# Fitting an antibody to a mixed hydrophobic and acidic surface

The site on this helix-turn-helix type 11 domain-containing protein from Enterococcus italicus posed a problem of mixed chemistry. Its helices and loops placed aliphatic side chains, which are favorable to bury, beside carboxylates, which are costly to strip of water without a polar partner. The binder, an antibody Fv, had to accommodate both.

Target sequence: MQELTIIEQSVLELIPRGGAVKRSASEIASLVGLERRDIQAVVNRLVKKGVPIVAKRDGRYIERGYYIATTEEERTKGLISLKRQQKDTEERIKLVEHADLKNWENNLKRAVSE

Starting Fv: VH: DVQLQESGPSLVKPSQTLSLTCSVTGDSVTNVVWSWIRKFPGNRLEYMGYVYLSGSVAYNPSLKSRISITRDTSKNQYYLDLNSVTTEDTATYYCANVFKGYWGQGTLVTVSA VL: DIVLTQSPATLSVTPGNSVSLSCRASQSTDGYIHWYQQKSHESPRLLIKAATKLGSGIPSRFSGSGSGTDFTLSINSVETEDFGMYFCQQIYGNTVTFGGGTKLEIK

In silico complex, binder last:
């Protein structure tokens, strides 16, 4: 059985169930009396304890924030941003791995010369 | 300007129930964790329990069989009931929000025959 | 439970001198330590929030430092109004716990 700290319990109770309403890290931090970065760390710990917290990080401000997925659709939808970030990270690693350490600077061309 | 104020009797007889009220102004009892804490003679502080935003409670295990914390959101108050008191329950009782560091003025409750 | 051990139990100081008070935790608190001052017949007064943040209206001669398990409250140029009890409190664990306190008194 996973035990919750008093901070984890307090934050968990502020995260809406289902994607209709979302709460930002800043809103949760204000309500609990902690910093925004503290809330991000707590959310990460709650996910490690099995809470299916997802976030909408794009779109209009009113649509952003954390929520707890209650359906497979909500879970899949909430993971889109993280999966995109994973792919972008993998691509960056490959680019740096294959970069020409000796000639990269010489291979660059100025966009405009006169 | 959040203020907390404890109220209730200052003298309780052994075996009776100690009942206290915390009145909160400038914040809502439903917005944050609210707690009861007591200070014994000799300056030892002990948390007694707290009520979460949802109304769920958590109690100090040493008190679990005797303690009840409740709230009335319409009055913006929360309450402590401690059953079957003994002279060892003599202490100054505080209501507090421990995350934000707000404390009431405290009320001394003496348990004696 | 996270045990907080404060030292020394009593600290005698001449006004004008500086002091440091220690609070050690039995396990990491992730910096979620508050420091309080409590004078006789008064409620605790928040001095330092989250190890290092000065509380509202608290004189700048007070400061907090530390991380992990070791935390320090510092008072530069102690004034006569500063004597009293000082407590640390952690809010990280599954329970709230307090240190045993340090009494600051006039030498």
């Amino acid at each position: 059985m996973q035990e919750l700290t008093i901070i984890e319990q307090s934050v968990l109770e502020l995260i809406p169930r289902g994607g209709a309403v979302k709460r930002s890290a800043s809103e949760i931090a204000s309500l609990v009396g902690l910093e925004r970065r503290d809330i991000q760390a707590v959310v990460n710990r709650l996910v490690k304890k099995g809470v299916p917290i997802v976030a909408k990080r794009d779109g209009r401000y009113i649509e952003r924030g954390y929520y707890i997925a209650t359906t497979e659709e909500e879970r899949t939808k909430g993971l889109i941003s993280l999966k995109r970030q994973q792919k972008d990270t993998e691509e960056r690693i490959k680019l740096v791995e294959h970069a020409d350490l000796k000639n990269w600077e010489n291979n660059l061309k100025r966009a405009v010369s006169e | 300007d959040v203020q907390l104020q404890e109220s209730g009797p200052s003298l309780v007889k052994p075996s009776q129930t100690l009942s206290l009220t915390c009145s909160v102004t400038g914040d809502s009892v439903t917005n944050v964790v609210w707690s009861w804490i007591r200070k014994f003679p000799g300056n030892r502080l002990e948390y007694m329990g707290y009520v979460y935003l949802s109304g769920s409670v958590a109690y100090n295990p040493s008190l679990k069989s005797r303690i009840s914390i409740t709230r009335d959101t319409s009055k913006n108050q929360y309450y402590l009931d401690l059953n079957s008191v003994t002279t060892e329950d003599t202490a100054t009782y505080y209501c507090a929000n421990v995350f934000k560091g707000y404390w009431g003025q405290g009320t001394l409750v003496t348990v004696s025959a | 439970d996270i045990v907080l051990t404060q030292s020394p139990a009593t600290l005698s100081v001449t006004p004008g001198n500086s002091v440091s008070l220690s609070c050690r935790a039995s396990q990491s608190t992730d910096g979620y330590i508050h420091w309080y001052q409590q004078k006789s017949h008064e409620s605790p007064r928040l001095l330092i929030k989250a190890a290092t943040k000065l509380g509202s209206g608290i004189p700048s001669r007070f400061s907090g430092s530390g991380s992990g398990t070791d935390f320090t409250l510092s008072i530069n140029s102690v004034e006569t109004e500063d004597f009293g009890m000082y407590f640390c409190q952690q809010i990280y664990g599954n329970t709230v716990t307090f240190g045993g306190g340090t009494k600051l008194e006039i030498k």

All structures and binding outcomes described here were computed, and none was measured. Numbering runs sequentially along each chain, without an antibody scheme. Each step made one or more swaps in the baseline, the best design up to that point.

At the start, heavy CDR2 lay against target Q9, S10 and E13, and heavy CDR3 reached from target I6 and I7 to target V32. The light chain also met those isoleucines, along with target E3, E35, D38 and R45.

## Step 1: Heavy 99, light 92 and 96

The swaps were F to L at heavy position 99, Y to T at light position 92 and V to A at light position 96. Predicted binding was on par with the baseline, which was kept.

In CDR3, heavy F99 had covered target I6, I7, S10 and V32, whereas leucine reached only I6 and V32. Both light positions merely grazed the target before and after. The lost packing carried no evident cost in this combination, which the contacts did not explain.

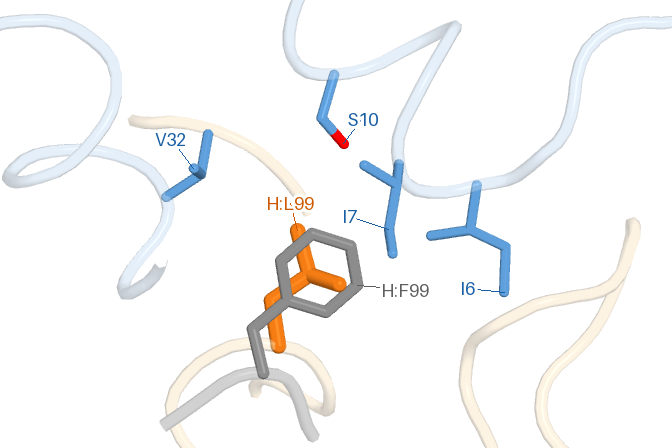
F to L at heavy position 99 beside target I6, I7, S10 and V32, with the old side chain gray, the new one orange and target residues blue. Here and below, any dashes link polar atoms that lie close in one sampled model; the discussion ignores those that don't recur across predictions.

## Step 2: Light 93

Swapping G to R at light position 93 was a probable impairment to modelled binding, and it was dropped.

The backbone of this CDR3 glycine had hydrogen-bonded to the backbone of target I6. The variant could not be placed reliably, so its contacts were unknown. Such a close approach of main chains may have left little room for a long side chain.

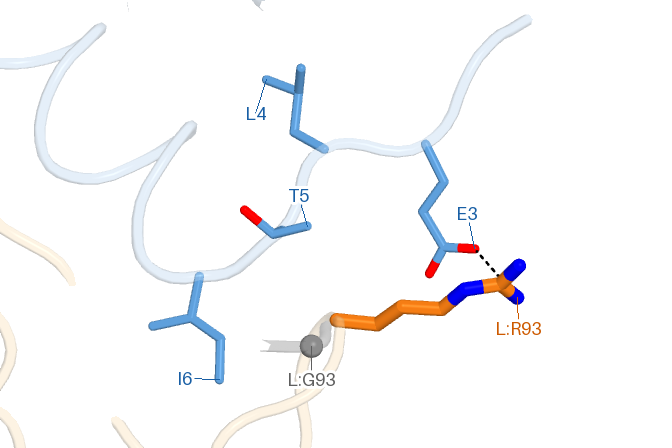
G to R at light position 93, with target E3, L4, T5 and I6.

## Step 3: Heavy 100, light 92 and 93

Together, K to S at heavy position 100, Y to R at light position 92 and G to K at light position 93 were predicted to disfavor binding strongly. The baseline stood.

Heavy K100 had rested against target L31, V32 and G33. Again, no trustworthy structure emerged. Shortening that lysine and replacing light G93 could have disturbed separate parts of the interface, but no single swap could be blamed.

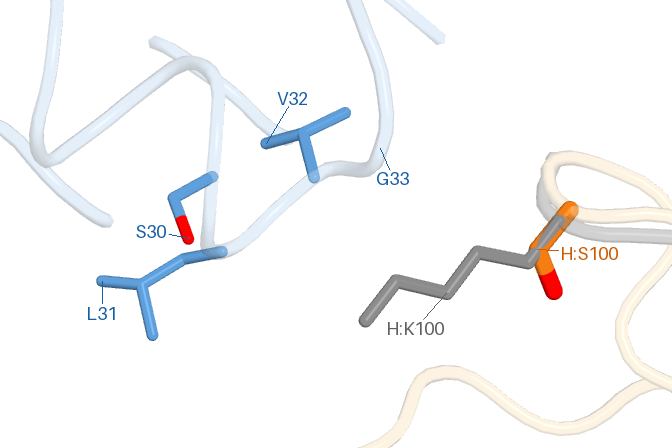
K to S at heavy position 100, with the variant laid onto the earlier design's pose beside target S30, L31, V32 and G33.

## Step 4: Light 91 and 93

With I to T at light position 91 and G to R at light position 93, the computed verdict was impaired binding. Neither was retained.

Light I91 had packed against target I7, which threonine only brushed, and light R93 lacked the backbone bond to target I6. Light Y92 gained packing against target T5, but heavy F99 lost target S10 and V32, and light Y32 lost its packing against target D38. The disturbance apparently spread beyond the altered loop.

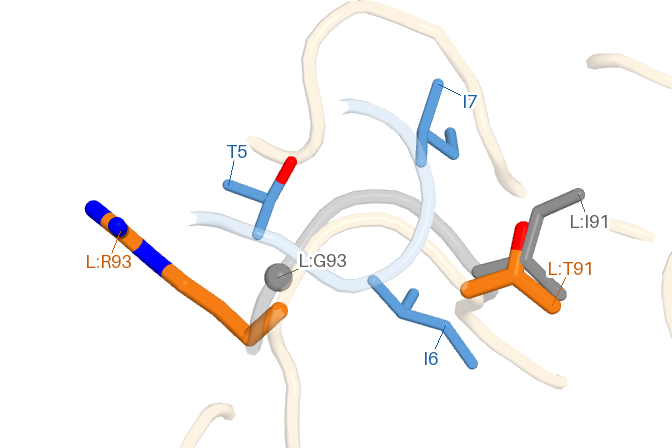
I to T at light position 91 and G to R at light position 93, with target T5, I6 and I7.

## Step 5: Light 92

According to the prediction, Y to W at light position 92 made the Fv no better or worse at holding the target, so tyrosine stayed.

The tyrosine had skimmed target T5, I7 and R45, while the larger indole settled against R45. Aromatic rings often pair well with arginine, but this contact was perhaps too peripheral to matter.

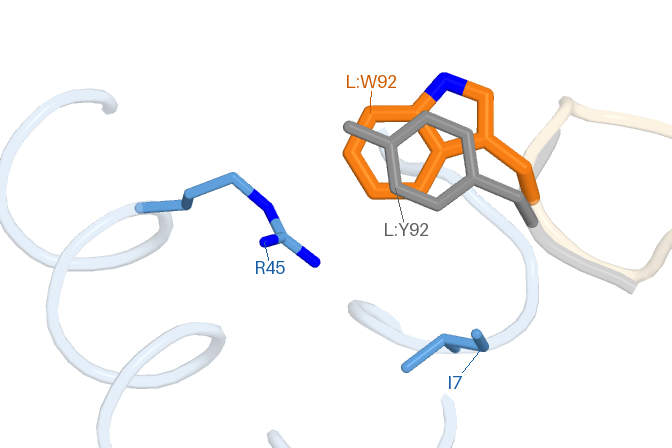
Y to W at light position 92, with target I7 and R45.

## Step 6: Heavy 56 and light 94

Given S to H at heavy position 56 and N to M at light position 94, the Fv was expected to bind about as before. The baseline was unchanged.

Either residue at heavy 56 made only glancing contact with target E13. Light 94 traded a hydrogen bond to target E3 for packing against it, plausibly an even exchange.

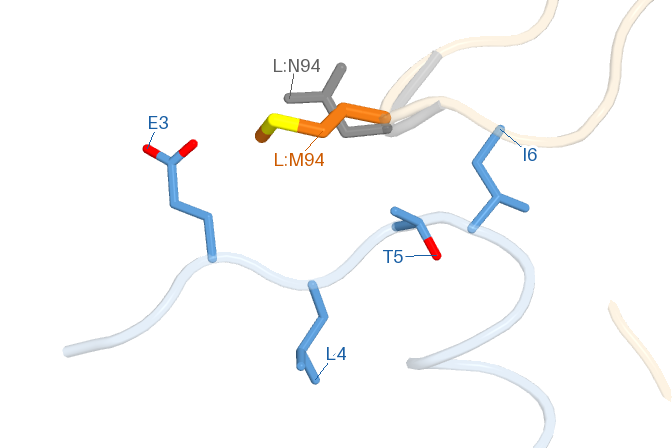
N to M at light position 94, with target E3, L4, T5 and I6.

## Step 7: Light 91

With I to F at light position 91, predicted binding was tighter than the baseline's, and the swap was carried forward.

Phenylalanine kept the isoleucine's contact with target I7 and extended to target L34. The larger nonpolar side chain probably filled the space between these aliphatic residues more completely.

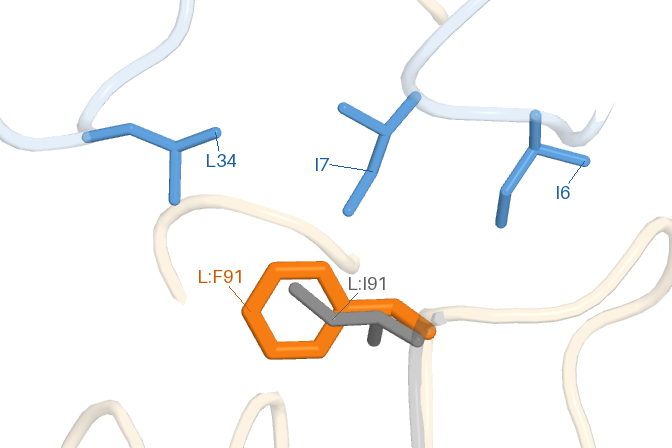
I to F at light position 91, with target I6, I7 and L34.

## Step 8: Heavy 52, 53 and 54

Heavy CDR2 received Y to F at position 52, L to P at position 53 and S to G at position 54. This was a probable improvement in computed binding and became the baseline.

Heavy F52 kept the tyrosine's contacts with target Q9, S10 and E13 and added I6. Heavy P53, having no amide hydrogen, gave up a backbone bond to target E13, but still packed against E13 and L14 and now reached S10. Heavy G54 lost the serine's side-chain bond to target E13 while keeping the backbone one.

Nearby, heavy S56 gained a hydrogen bond to target E13, heavy N31 met target L31, and heavy V33 met target I6. The loop seemed better seated, though the credit belonged to the swaps jointly.

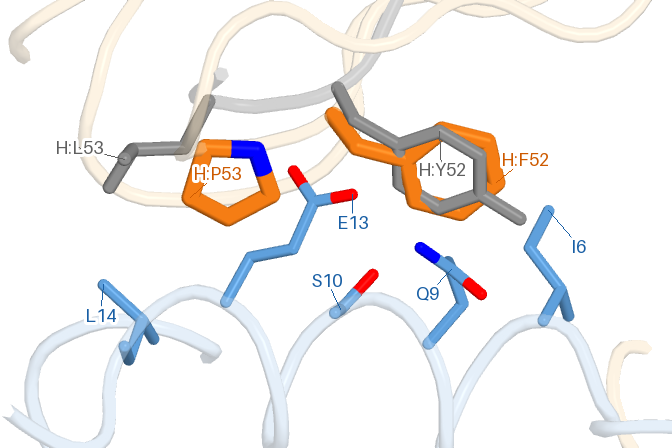
Y to F at heavy position 52 and L to P at heavy position 53, with target I6, Q9, S10, E13 and L14.

## Step 9: Light 32 and 91

Y to R at light position 32, paired with F to H at light position 91, disfavored binding in the model and was set aside.

In CDR1, light R32 replaced the tyrosine's hydrogen bond to target D38 with a salt bridge and still packed against target I7. Light H91, however, lost target L34 and scarcely reached I7. The charge pair may have been too little to offset a more polar ring in a hydrophobic spot, although neither swap was tested alone.

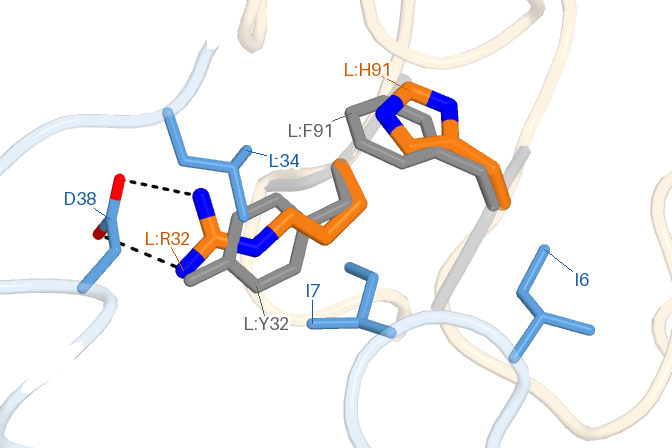
Y to R at light position 32 and F to H at light position 91, with target I6, I7, L34 and D38.

## Step 10: Heavy 52 and 99

When F to W at heavy position 52 and F to G at heavy position 99 were introduced, the predicted verdict was severe impairment. Both phenylalanines stayed.

Heavy W52 preserved the old packing and added hydrogen bonds to target S10 and the I6 backbone, while light D30 regained a salt bridge with target R45. But heavy G99 abandoned target I6, I7 and S10, and heavy V32, V33 and P53 also lost packing. Removing the central ring probably left a cavity that polar gains could not repay.

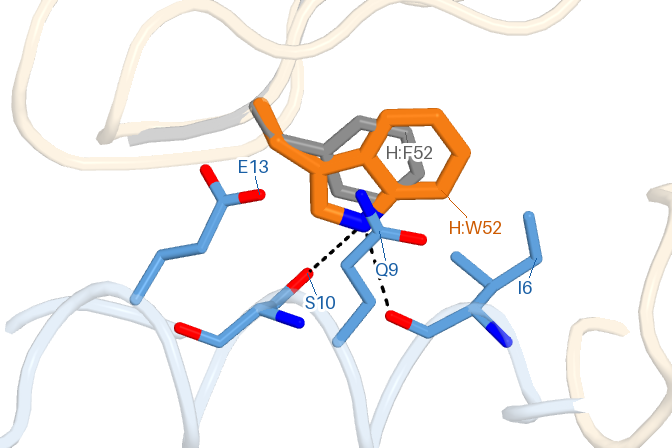
F to W at heavy position 52, with target I6, Q9, S10 and E13.

## Step 11: Heavy 53 and 99, light 32

This step combined P to S at heavy position 53, F to Y at heavy position 99 and Y to S at light position 32. By the prediction, the Fv became far worse at holding the target, and the baseline remained.

Heavy S53 lost the proline's packing against target S10, E13 and L14, and light S32 let go of target I7 and D38. Heavy Y99 hydrogen-bonded to target S10 and the backbone of I6 and I7. Those bonds and some peripheral light-chain gains apparently could not replace the lost packing.

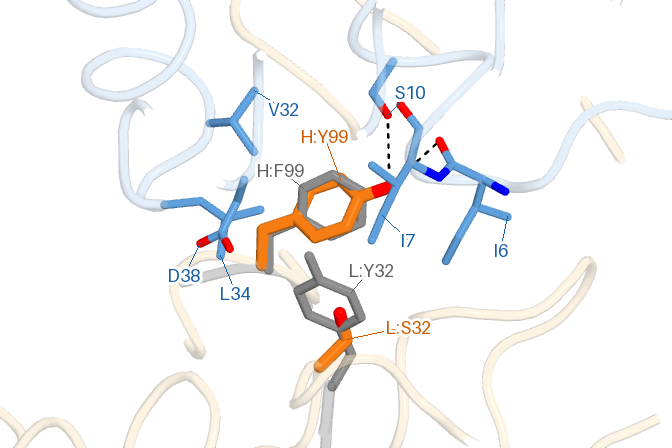
F to Y at heavy position 99 and Y to S at light position 32, with target I6, I7, S10, V32, L34 and D38.

## Step 12: Heavy 32 and 50

Given V to T at heavy position 32 and Y to D at heavy position 50, the Fv was expected to bind better. Both swaps entered the baseline.

In CDR1, heavy T32 kept the valine's packing against target V32 and added a hydrogen bond to its backbone, as suits a similarly shaped residue with a hydroxyl. Heavy D50 largely gave up the tyrosine's contact with target I6. Heavy F99 took over target L34 from light F91, and heavy K100 lost target V32. The new bond was a plausible source of the gain, but it was not isolated, and the contacts showed no benefit from aspartate.

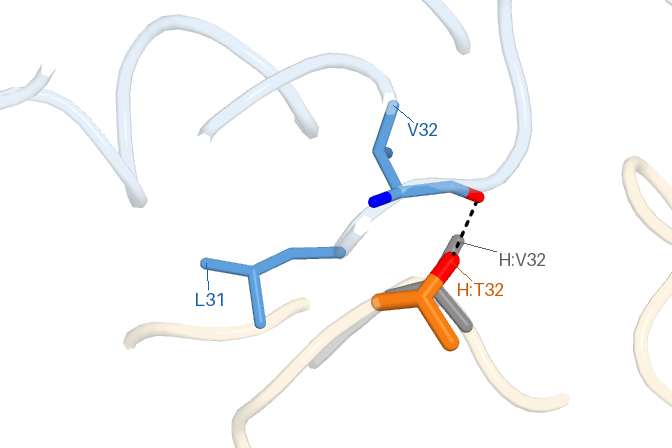
V to T at heavy position 32, with target L31 and V32.

## Step 13: Heavy 99

With F to Y at heavy position 99 alone, modelled binding was looser than the baseline's, so phenylalanine was kept.

Heavy F99 had spanned target I6, I7, S10, V32 and L34, whereas tyrosine held only I6. Heavy T32 shifted its hydrogen bond from target V32 to L31, and heavy V33 lost target I6. The added hydroxyl was probably hard to accommodate in this largely nonpolar patch without rearranging its neighbors.

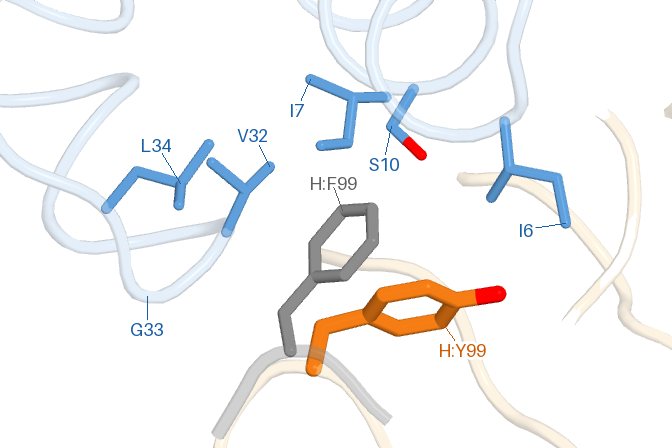
F to Y at heavy position 99, with target I6, I7, S10, V32, G33 and L34.

## Step 14: Heavy 54

Swapping G to D at heavy position 54 was a large predicted impairment, and it was discarded.

The glycine backbone had hydrogen-bonded to target E13. Aspartate lost that bond and pressed its own carboxylate close to the glutamate, most likely turning an attraction into a repulsion.

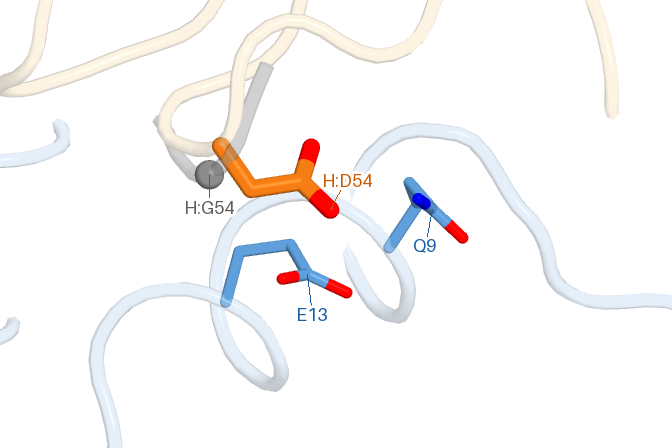
G to D at heavy position 54, with target Q9 and E13.

## Step 15: Heavy 52, 54 and 99

In the heavy chain, F to Y at position 52, G to S at position 54 and F to L at position 99 were computed to disfavor binding. The baseline held.

Heavy Y52 matched the phenylalanine's contacts and heavy S54 restored a side-chain bond to target E13, but heavy L99 lost target I7, S10 and L34. Heavy T32 also slipped off target V32, and heavy P53 off target S10. Since leucine had been tolerated in step 1, either its cost depended on its surroundings or the CDR2 reversions contributed.

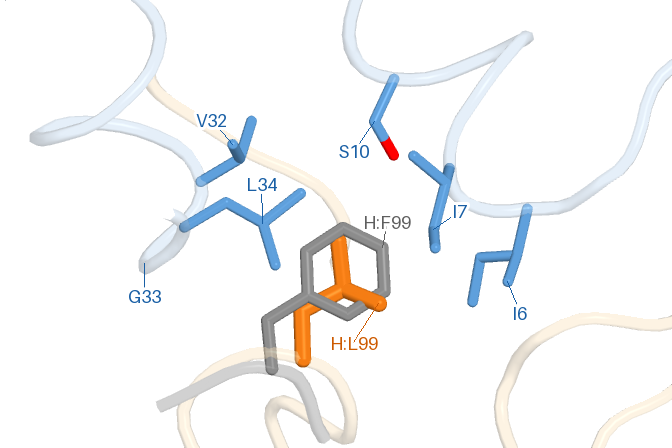
F to L at heavy position 99, with target I6, I7, S10, V32, G33 and L34.

## The resulting design and what the target wanted

The best design came from step 12 and was predicted to bind far better than the start. It carried light F91 with heavy T32, D50, F52, P53 and G54.

Final Fv: VH: DVQLQESGPSLVKPSQTLSLTCSVTGDSVTNTVWSWIRKFPGNRLEYMGDVFPGGSVAYNPSLKSRISITRDTSKNQYYLDLNSVTTEDTATYYCANVFKGYWGQGTLVTVSA VL: DIVLTQSPATLSVTPGNSVSLSCRASQSTDGYIHWYQQKSHESPRLLIKAATKLGSGIPSRFSGSGSGTDFTLSINSVETEDFGMYFCQQFYGNTVTFGGGTKLEIK

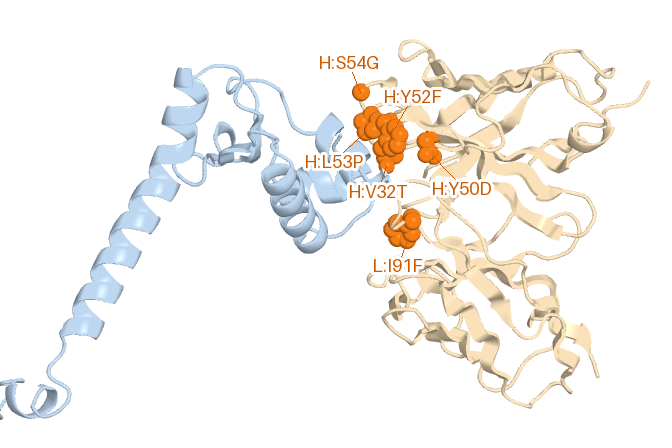
The whole final complex, with the target pale blue, the binder pale orange and side chains that differ from the start as orange spheres.

The predictions favored nonpolar rings over target I6 and I7, supplied by phenylalanines at heavy 52, heavy 99 and light 91. Around target E13, they favored a compact, uncharged loop, with heavy P53 packing and the heavy G54 backbone and S56 providing hydrogen bonds. The preferred design also bonded heavy T32, heavy K100 and light G93 to the target backbone, and paired light Y32 with target D38 and light K53 with target E35. Light 92 and 94 appeared more permissive.

The predictions argued against an acid at heavy 54, a ring hydroxyl at heavy 99 and a long basic residue at light 93. Less directly, combined swaps counted against glycine at heavy 99, polar residues at light 91 and serine at heavy 53 or light 32. Added polar contacts were generally not favored when hydrophobic packing was lost on balance.